# Reading the interface between a minibinder and a DUF4377 protein

The target is a DUF4377 domain-containing protein from Leeuwenhoekiella: MKHILTLVLLCICLFSCTNDDDEDSQTVNLKVNHYRNTGVGEGQYLTLLIQEEEAIGSSEWSRLYRPIEDFNYVPGKIYDLTVEKMKVKNPPADGSSIRYKLIRINNTEDVDADTTFEIDLKSHGNNFVRLDSGFSILNEIEIDCNLLCDEMTQKLETQDRVIGNFKHAFPNGIVLLAIN

The starting design is a minibinder of 70 residues: QFEYTEADLARFMARRRRQMKRIGMDELPEEERERIEELAEEFFEAQFEADVGDAYFFDYDEFLDFLEEQ

The site spans strands and loops of the target. Binder F2 lies on a strand patch made of D24 to Q26, K85 to K87 and I98. The binder's first helix faces the target's P91 to S97 loop and E42, its loop from 51 to 59 runs from target K85 across to Y65, and its third helix meets target V40, R63 and H124.

All structures and binding outcomes here are computational estimates, and none has been measured. Each step mutates the template, meaning the best design so far.

## The binder's loop and first helix

Is binding enhanced by L9→R, D51→G and V52→D?

No, it is predicted to be diminished. Binder D51 forms a salt bridge with target K85, V52 grazes target E52 and S62, and L9 has no lasting contact. The variant cannot be placed reliably on the target. Losing the bridge or adding an acid near E52 could be the cause, but the mutations are not separated.

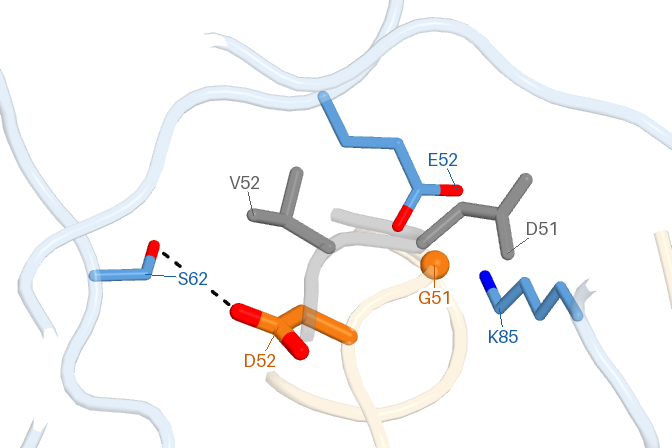
D51→G and V52→D, with old side chains in gray, new ones in orange, and target E52, S62 and K85 in blue. In every panel, a dashed line is a polar contact in that particular model; the discussion ignores those that don't recur across predictions.

How would you rate I23→Y with Y56→F?

Beneficial, the prediction says, and this becomes the template. Binder Y23 rests on target V40, where isoleucine made no steady contact. F56 keeps the tyrosine's packing against target K87, S97 and I98, so the hydroxyl seems dispensable. The salt bridge from binder D51 to target K85 is lost, yet the added packing or the less polar ring may outweigh that.

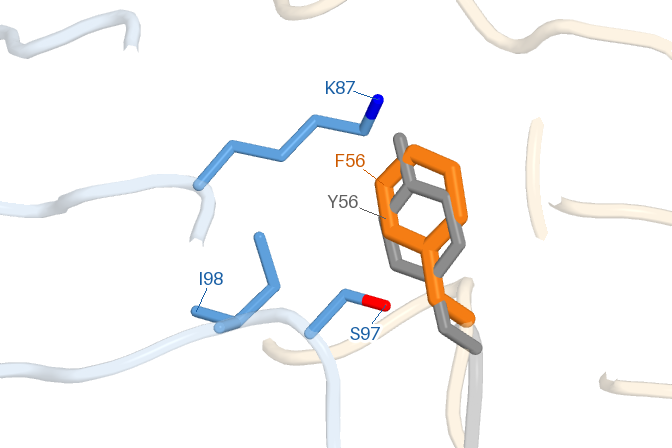
Y56→F beside target K87, S97 and I98.

Should Q1→L with R11→W be avoided?

Yes, predicted binding drops sharply. Binder Q1 only brushes target Q26, while R11 lies against target P91. The variant has no dependable bound model. A rigid indole may fit that loop less well than a flexible arginine, though L1 could share the blame.

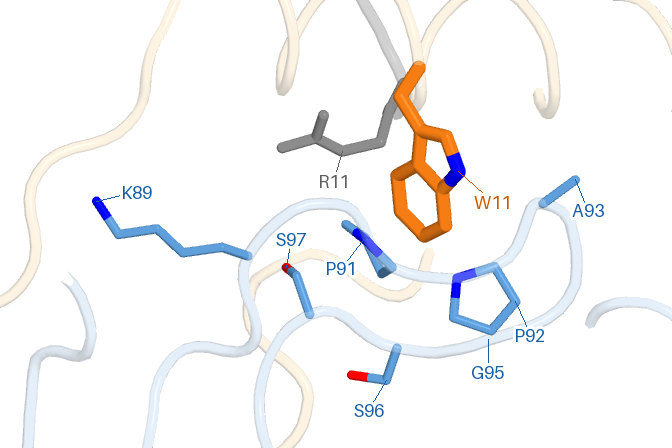
R11→W by the target loop that includes P91, P92 and A93.

## Around target Y65 and the strand patch

Do V52→L, F57→M and D59→E enhance binding?

No, modelled binding is diminished, and the binder shifts. Its F57 sits against target G41, Y65 and S96, whereas M57 holds no steady contact. E59 still touches target Y65 but lacks the aspartate's hydrogen bond, and L52 trades packing on target A55 for a graze of S62. Hydrogen bonds to target G41, E42 and E52 also disappear. The loop may need a ring at 57 and the shorter acid at 59.

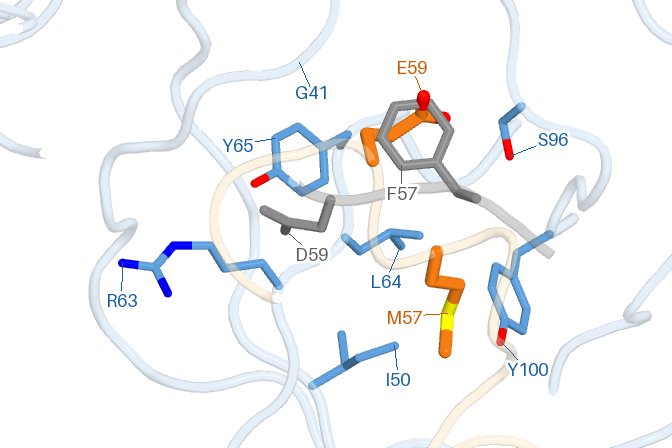
F57→M and D59→E near target G41, Y65 and S96, with the old binder laid onto the new pose.

How does F2→E with D59→A rate as a change to binding?

Very harmful, by prediction, and no convincing complex emerges. Binder F2 normally covers the strand patch, including target M86 and I98, and a charged glutamate is probably a poor substitute for that ring. Alanine at 59 also cannot supply the side-chain hydrogen bond to target Y65.

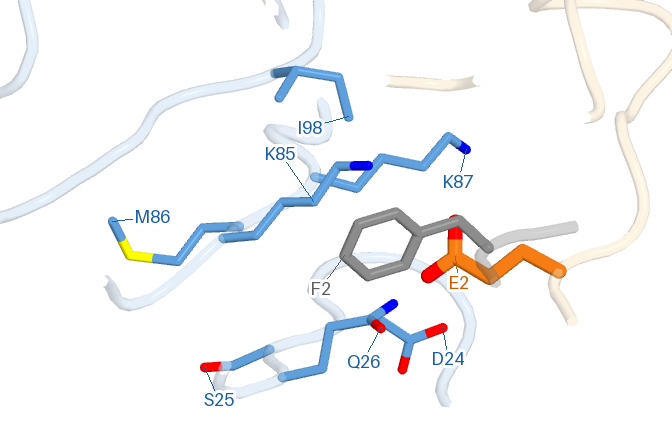
F2→E among target D24 to Q26, K85 to K87 and I98, with the variant laid onto the earlier pose.

Is the combination A46→M, D51→N and V52→A one to avoid?

Yes, computed binding falls. Binder N51 gains a hydrogen bond to target S62, A52 exchanges packing on target A55 for a backbone bond to K85, and M46 stays off the interface. Other polar links appear, but binder G53 loses its backbone bonds to target E52 and K85, and binder Q19 its bond to target G41. The new links apparently do not repay the losses.

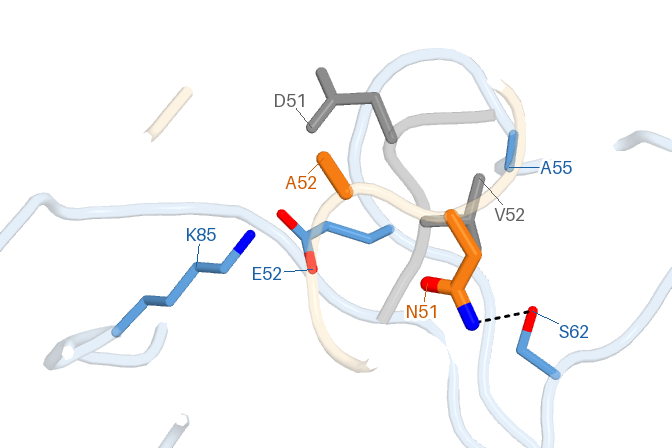
V52→A and D51→N with target E52, A55, S62 and K85.

## The target's loops and the aromatic contacts

Is binding enhanced by R11→Q with A46→R?

No, it is predicted to be essentially unaltered, and the template stays. Binder Q11 replaces packing on target P91 with a hydrogen bond to the backbone of P92, plausibly an even trade. Position 46 makes no steady contact with either side chain.

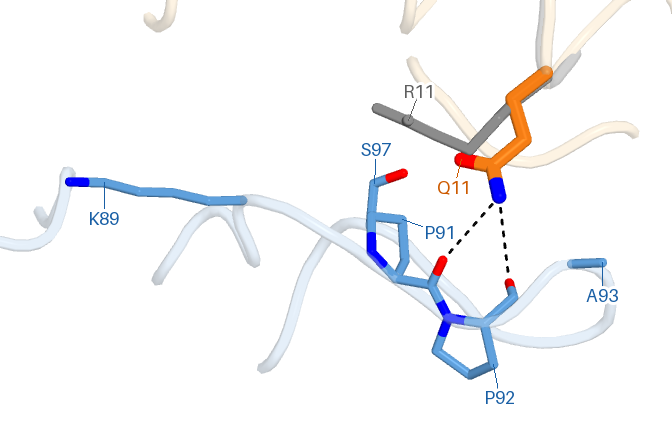
R11→Q next to target P91, P92 and A93.

How would you rate D59→V with D61→Y?

Strongly harmful, according to the prediction. In the template, binder D59 hydrogen-bonds to target Y65, and D61 fits against target V40 and H124. The variant's placement is too uncertain to read, but valine cannot make that bond and tyrosine may be too bulky for the space at 61.

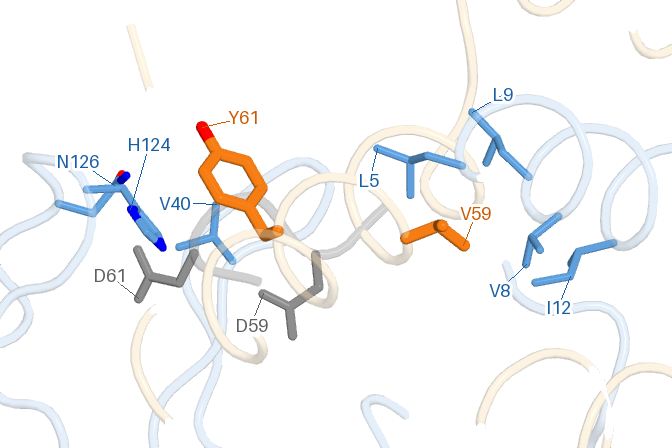
D61→Y and D59→V, with target residues including V40, H124 and N126.

Should F2→V with F56→Y be avoided?

Yes, expected binding drops steeply, with no trustworthy bound arrangement. Tyrosine at binder 56 already packs against target K87, S97 and I98 in the starting design, so suspicion falls mainly on V2. Valine is hydrophobic but probably too small to cover the strand patch as phenylalanine does.

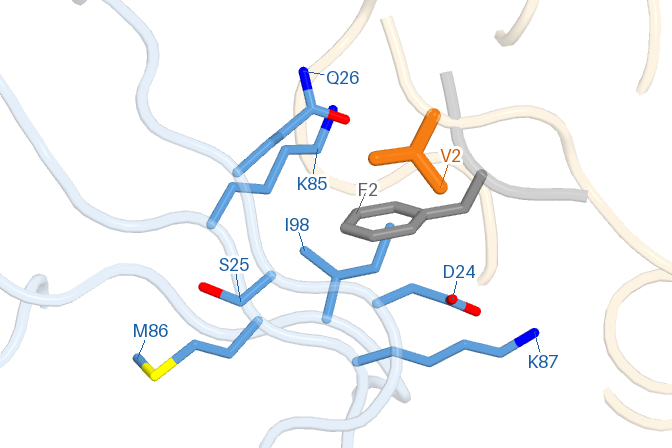
F2→V with target D24 to Q26, K85 to K87 and I98.

Do A14→R, R15→N and F57→Y enhance binding?

Yes, predicted binding is greatly enhanced, and this is the new template. Binder Y57 keeps the ring's packing on target G41, Y65 and S96 and adds a hydrogen bond to the backbone of E42. N15 lies against target D94, replacing arginine's bonds to the A93 and G95 backbone, while R14 just reaches target A93.

Binder D51 regains its salt bridge with target K85, although binder R18 loses its bridge to target E42, and hydrogen bonds to target G41 and E52 go too. A hydroxyl added without sacrificing packing is an attractive explanation, but the credit belongs to the set.

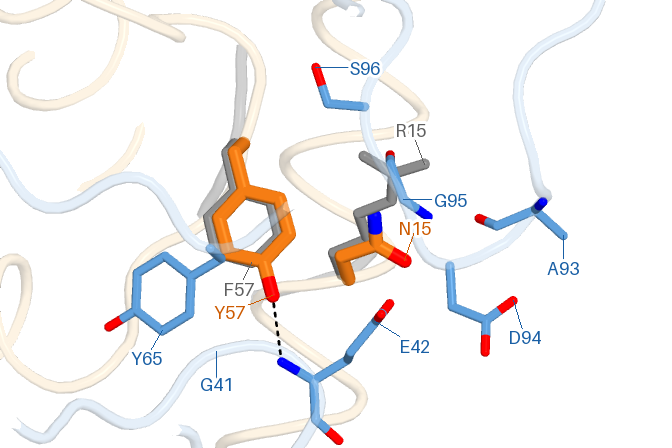
F57→Y and R15→N amid target G41, E42, Y65 and A93 to S96.

## Target V40 to E42 and nearby Y65

How do A7→E, V52→A and Y60→W rate together?

Very harmful, as modelled. Binder Y60 packs against target V40 and pairs with it backbone to backbone, but here W60 holds neither contact. A52 loses valine's light touches around target E52 and A55, binder Q19 leaves target G41 and E42, and position 7 has no steady partner before or after. Tryptophan has the same backbone groups as tyrosine, so the lost pairing may reflect a change in how the binder sits.

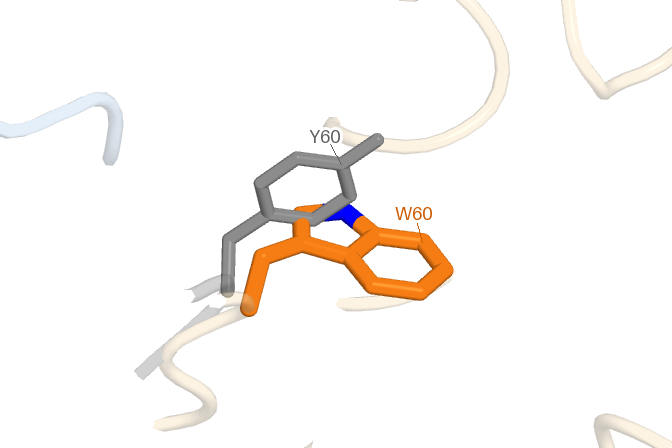
Y60→W, with the old binder laid onto the new pose.

Should R22→Y with D59→G be avoided?

Yes, computed binding falls a long way. Binder Y22 leans on target E42 but loses arginine's hydrogen bond to its backbone. G59 only skims target V40 and Y65, giving up the bond to Y65, and may also loosen the loop. Binder N15 and Q19 lose their packing, and gains elsewhere seem not to compensate.

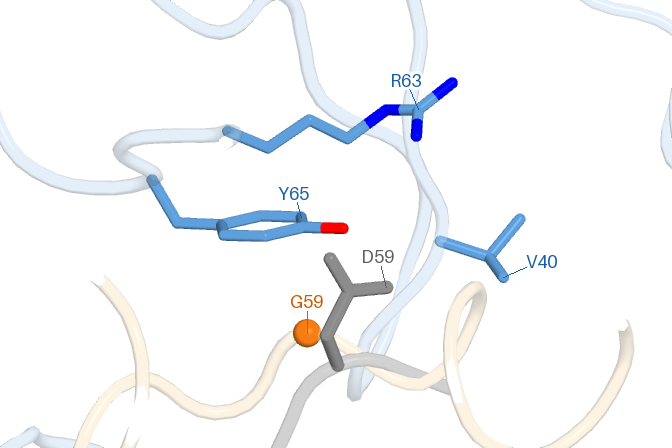
D59→G near target V40, R63 and Y65.

## Target K87 and I98

Is binding enhanced by D8→E with D54→G?

No, it is predicted to be greatly diminished, and the binder finds no reliable position. Its D8 forms a salt bridge with target K87, while D54 hydrogen-bonds to target S96 and rests on I98. Glutamate keeps the charge but changes the reach, and glycine removes the side chain altogether. Either could unsettle the fit.

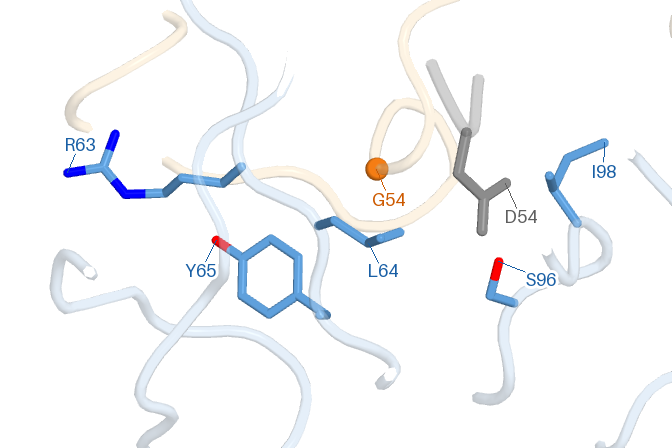
D54→G with target Y65, S96 and I98.

What rating would you give F56→A with F58→V?

Severely harmful, the prediction suggests. Binder F56 packs against target K87 and I98, and alanine keeps neither contact. V58 settles on target Y65 where phenylalanine merely grazed G41, but binder N15 and Q19 lose their packing. The missing ring at 56 is the likelier cause.

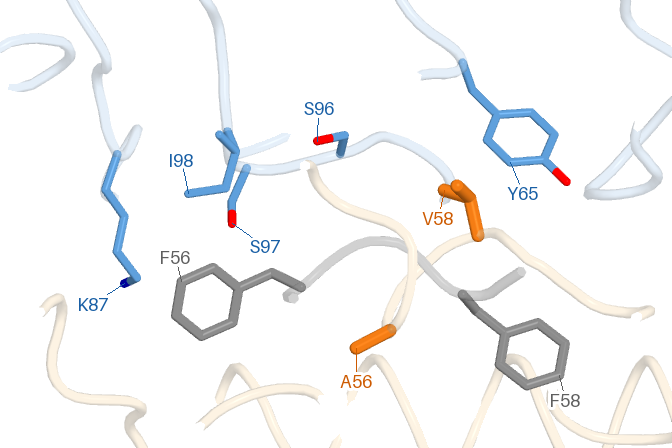
F58→V and F56→A with target Y65, K87 and I98.

## The binder's third helix

Should A46→M with Y60→W be avoided?

No, it boosts predicted binding and becomes the template. This time binder W60 retains both the backbone pairing and the packing with target V40, while M46 has no steady contact. Binder Y57 gains packing on target G95, although Q19 and Y23 give up theirs on the target's V40 to E42 stretch.

The contacts do not clearly explain the gain. Each mutation appears earlier in a poorer variant containing V52→A, which suggests that their companions matter.

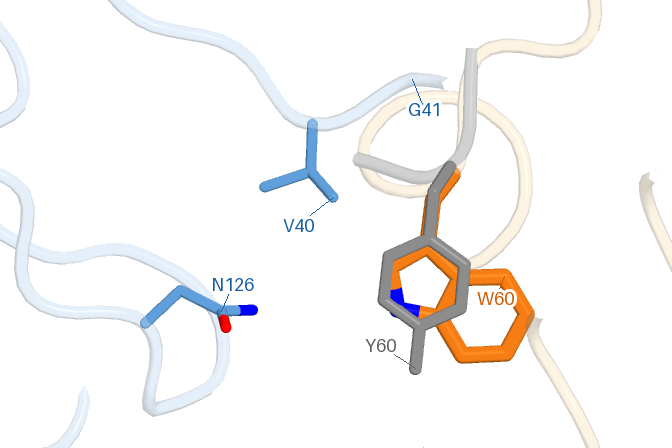
Y60→W beside target V40, G41 and N126.

Does E3→D with D61→Y enhance binding?

No, modelled binding is much diminished. Binder position 3 only grazes target K87 either way. D61 hydrogen-bonds to target S123, H124 and the V40 backbone. Y61 has a backbone bond to V40, touches target R63 and bonds to target D120 and R161, but merely packs against S123 and H124. The compact aspartate's bonds may be worth more than the tyrosine's wider reach.

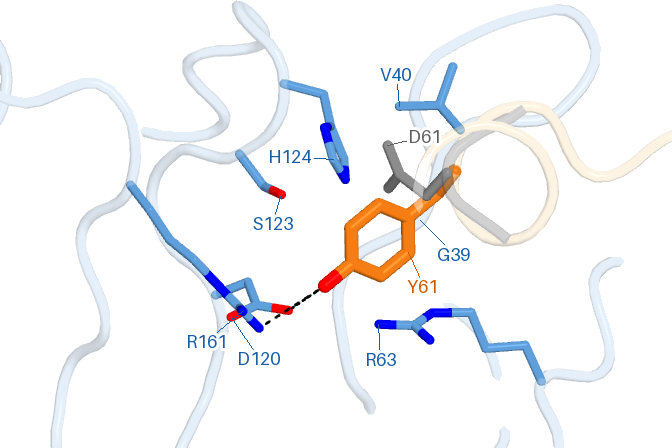
D61→Y among target V40, R63, D120, S123, H124 and R161.

## The whole interface

The best design carries A14→R, R15→N, I23→Y, A46→M, Y56→F, F57→Y and Y60→W. Its interface is modelled with confidence, and it is predicted to bind far better than the start.

Its sequence is: QFEYTEADLARFMRNRRRQMKRYGMDELPEEERERIEELAEEFFEMQFEADVGDAFYFDWDEFLDFLEEQ

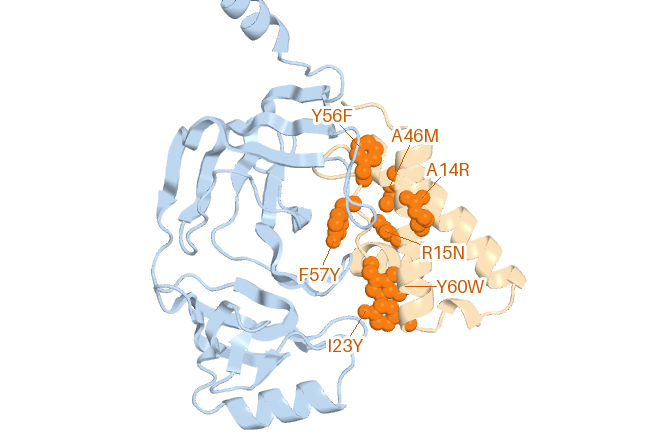
The final complex, with the target in pale blue, the binder in pale orange and side chains that differ from the start as orange spheres.

Because every step combines mutations, preferences at single positions are inferences. The predictions favor aromatic rings spread across the site: binder F2 on the strand patch, F56 against target K87 and I98, Y57 between target G41, Y65 and S96 with a bond to the E42 backbone, and tryptophan or tyrosine at 60 on target V40.

They also favor short acids with specific partners: binder D8 with target K87, D54 with target S96, D59 with target Y65, and D61 with target S123 and H124. Binder D51 and V52 seem best kept, whereas position 46 can vary and position 11 accepts glutamine.

The predictions argue against shrinking or removing the rings, putting a charge at binder position 2, adding bulky aromatics at 11 or 61, and replacing the interface aspartates, whether with glycine or with the chemically similar glutamate.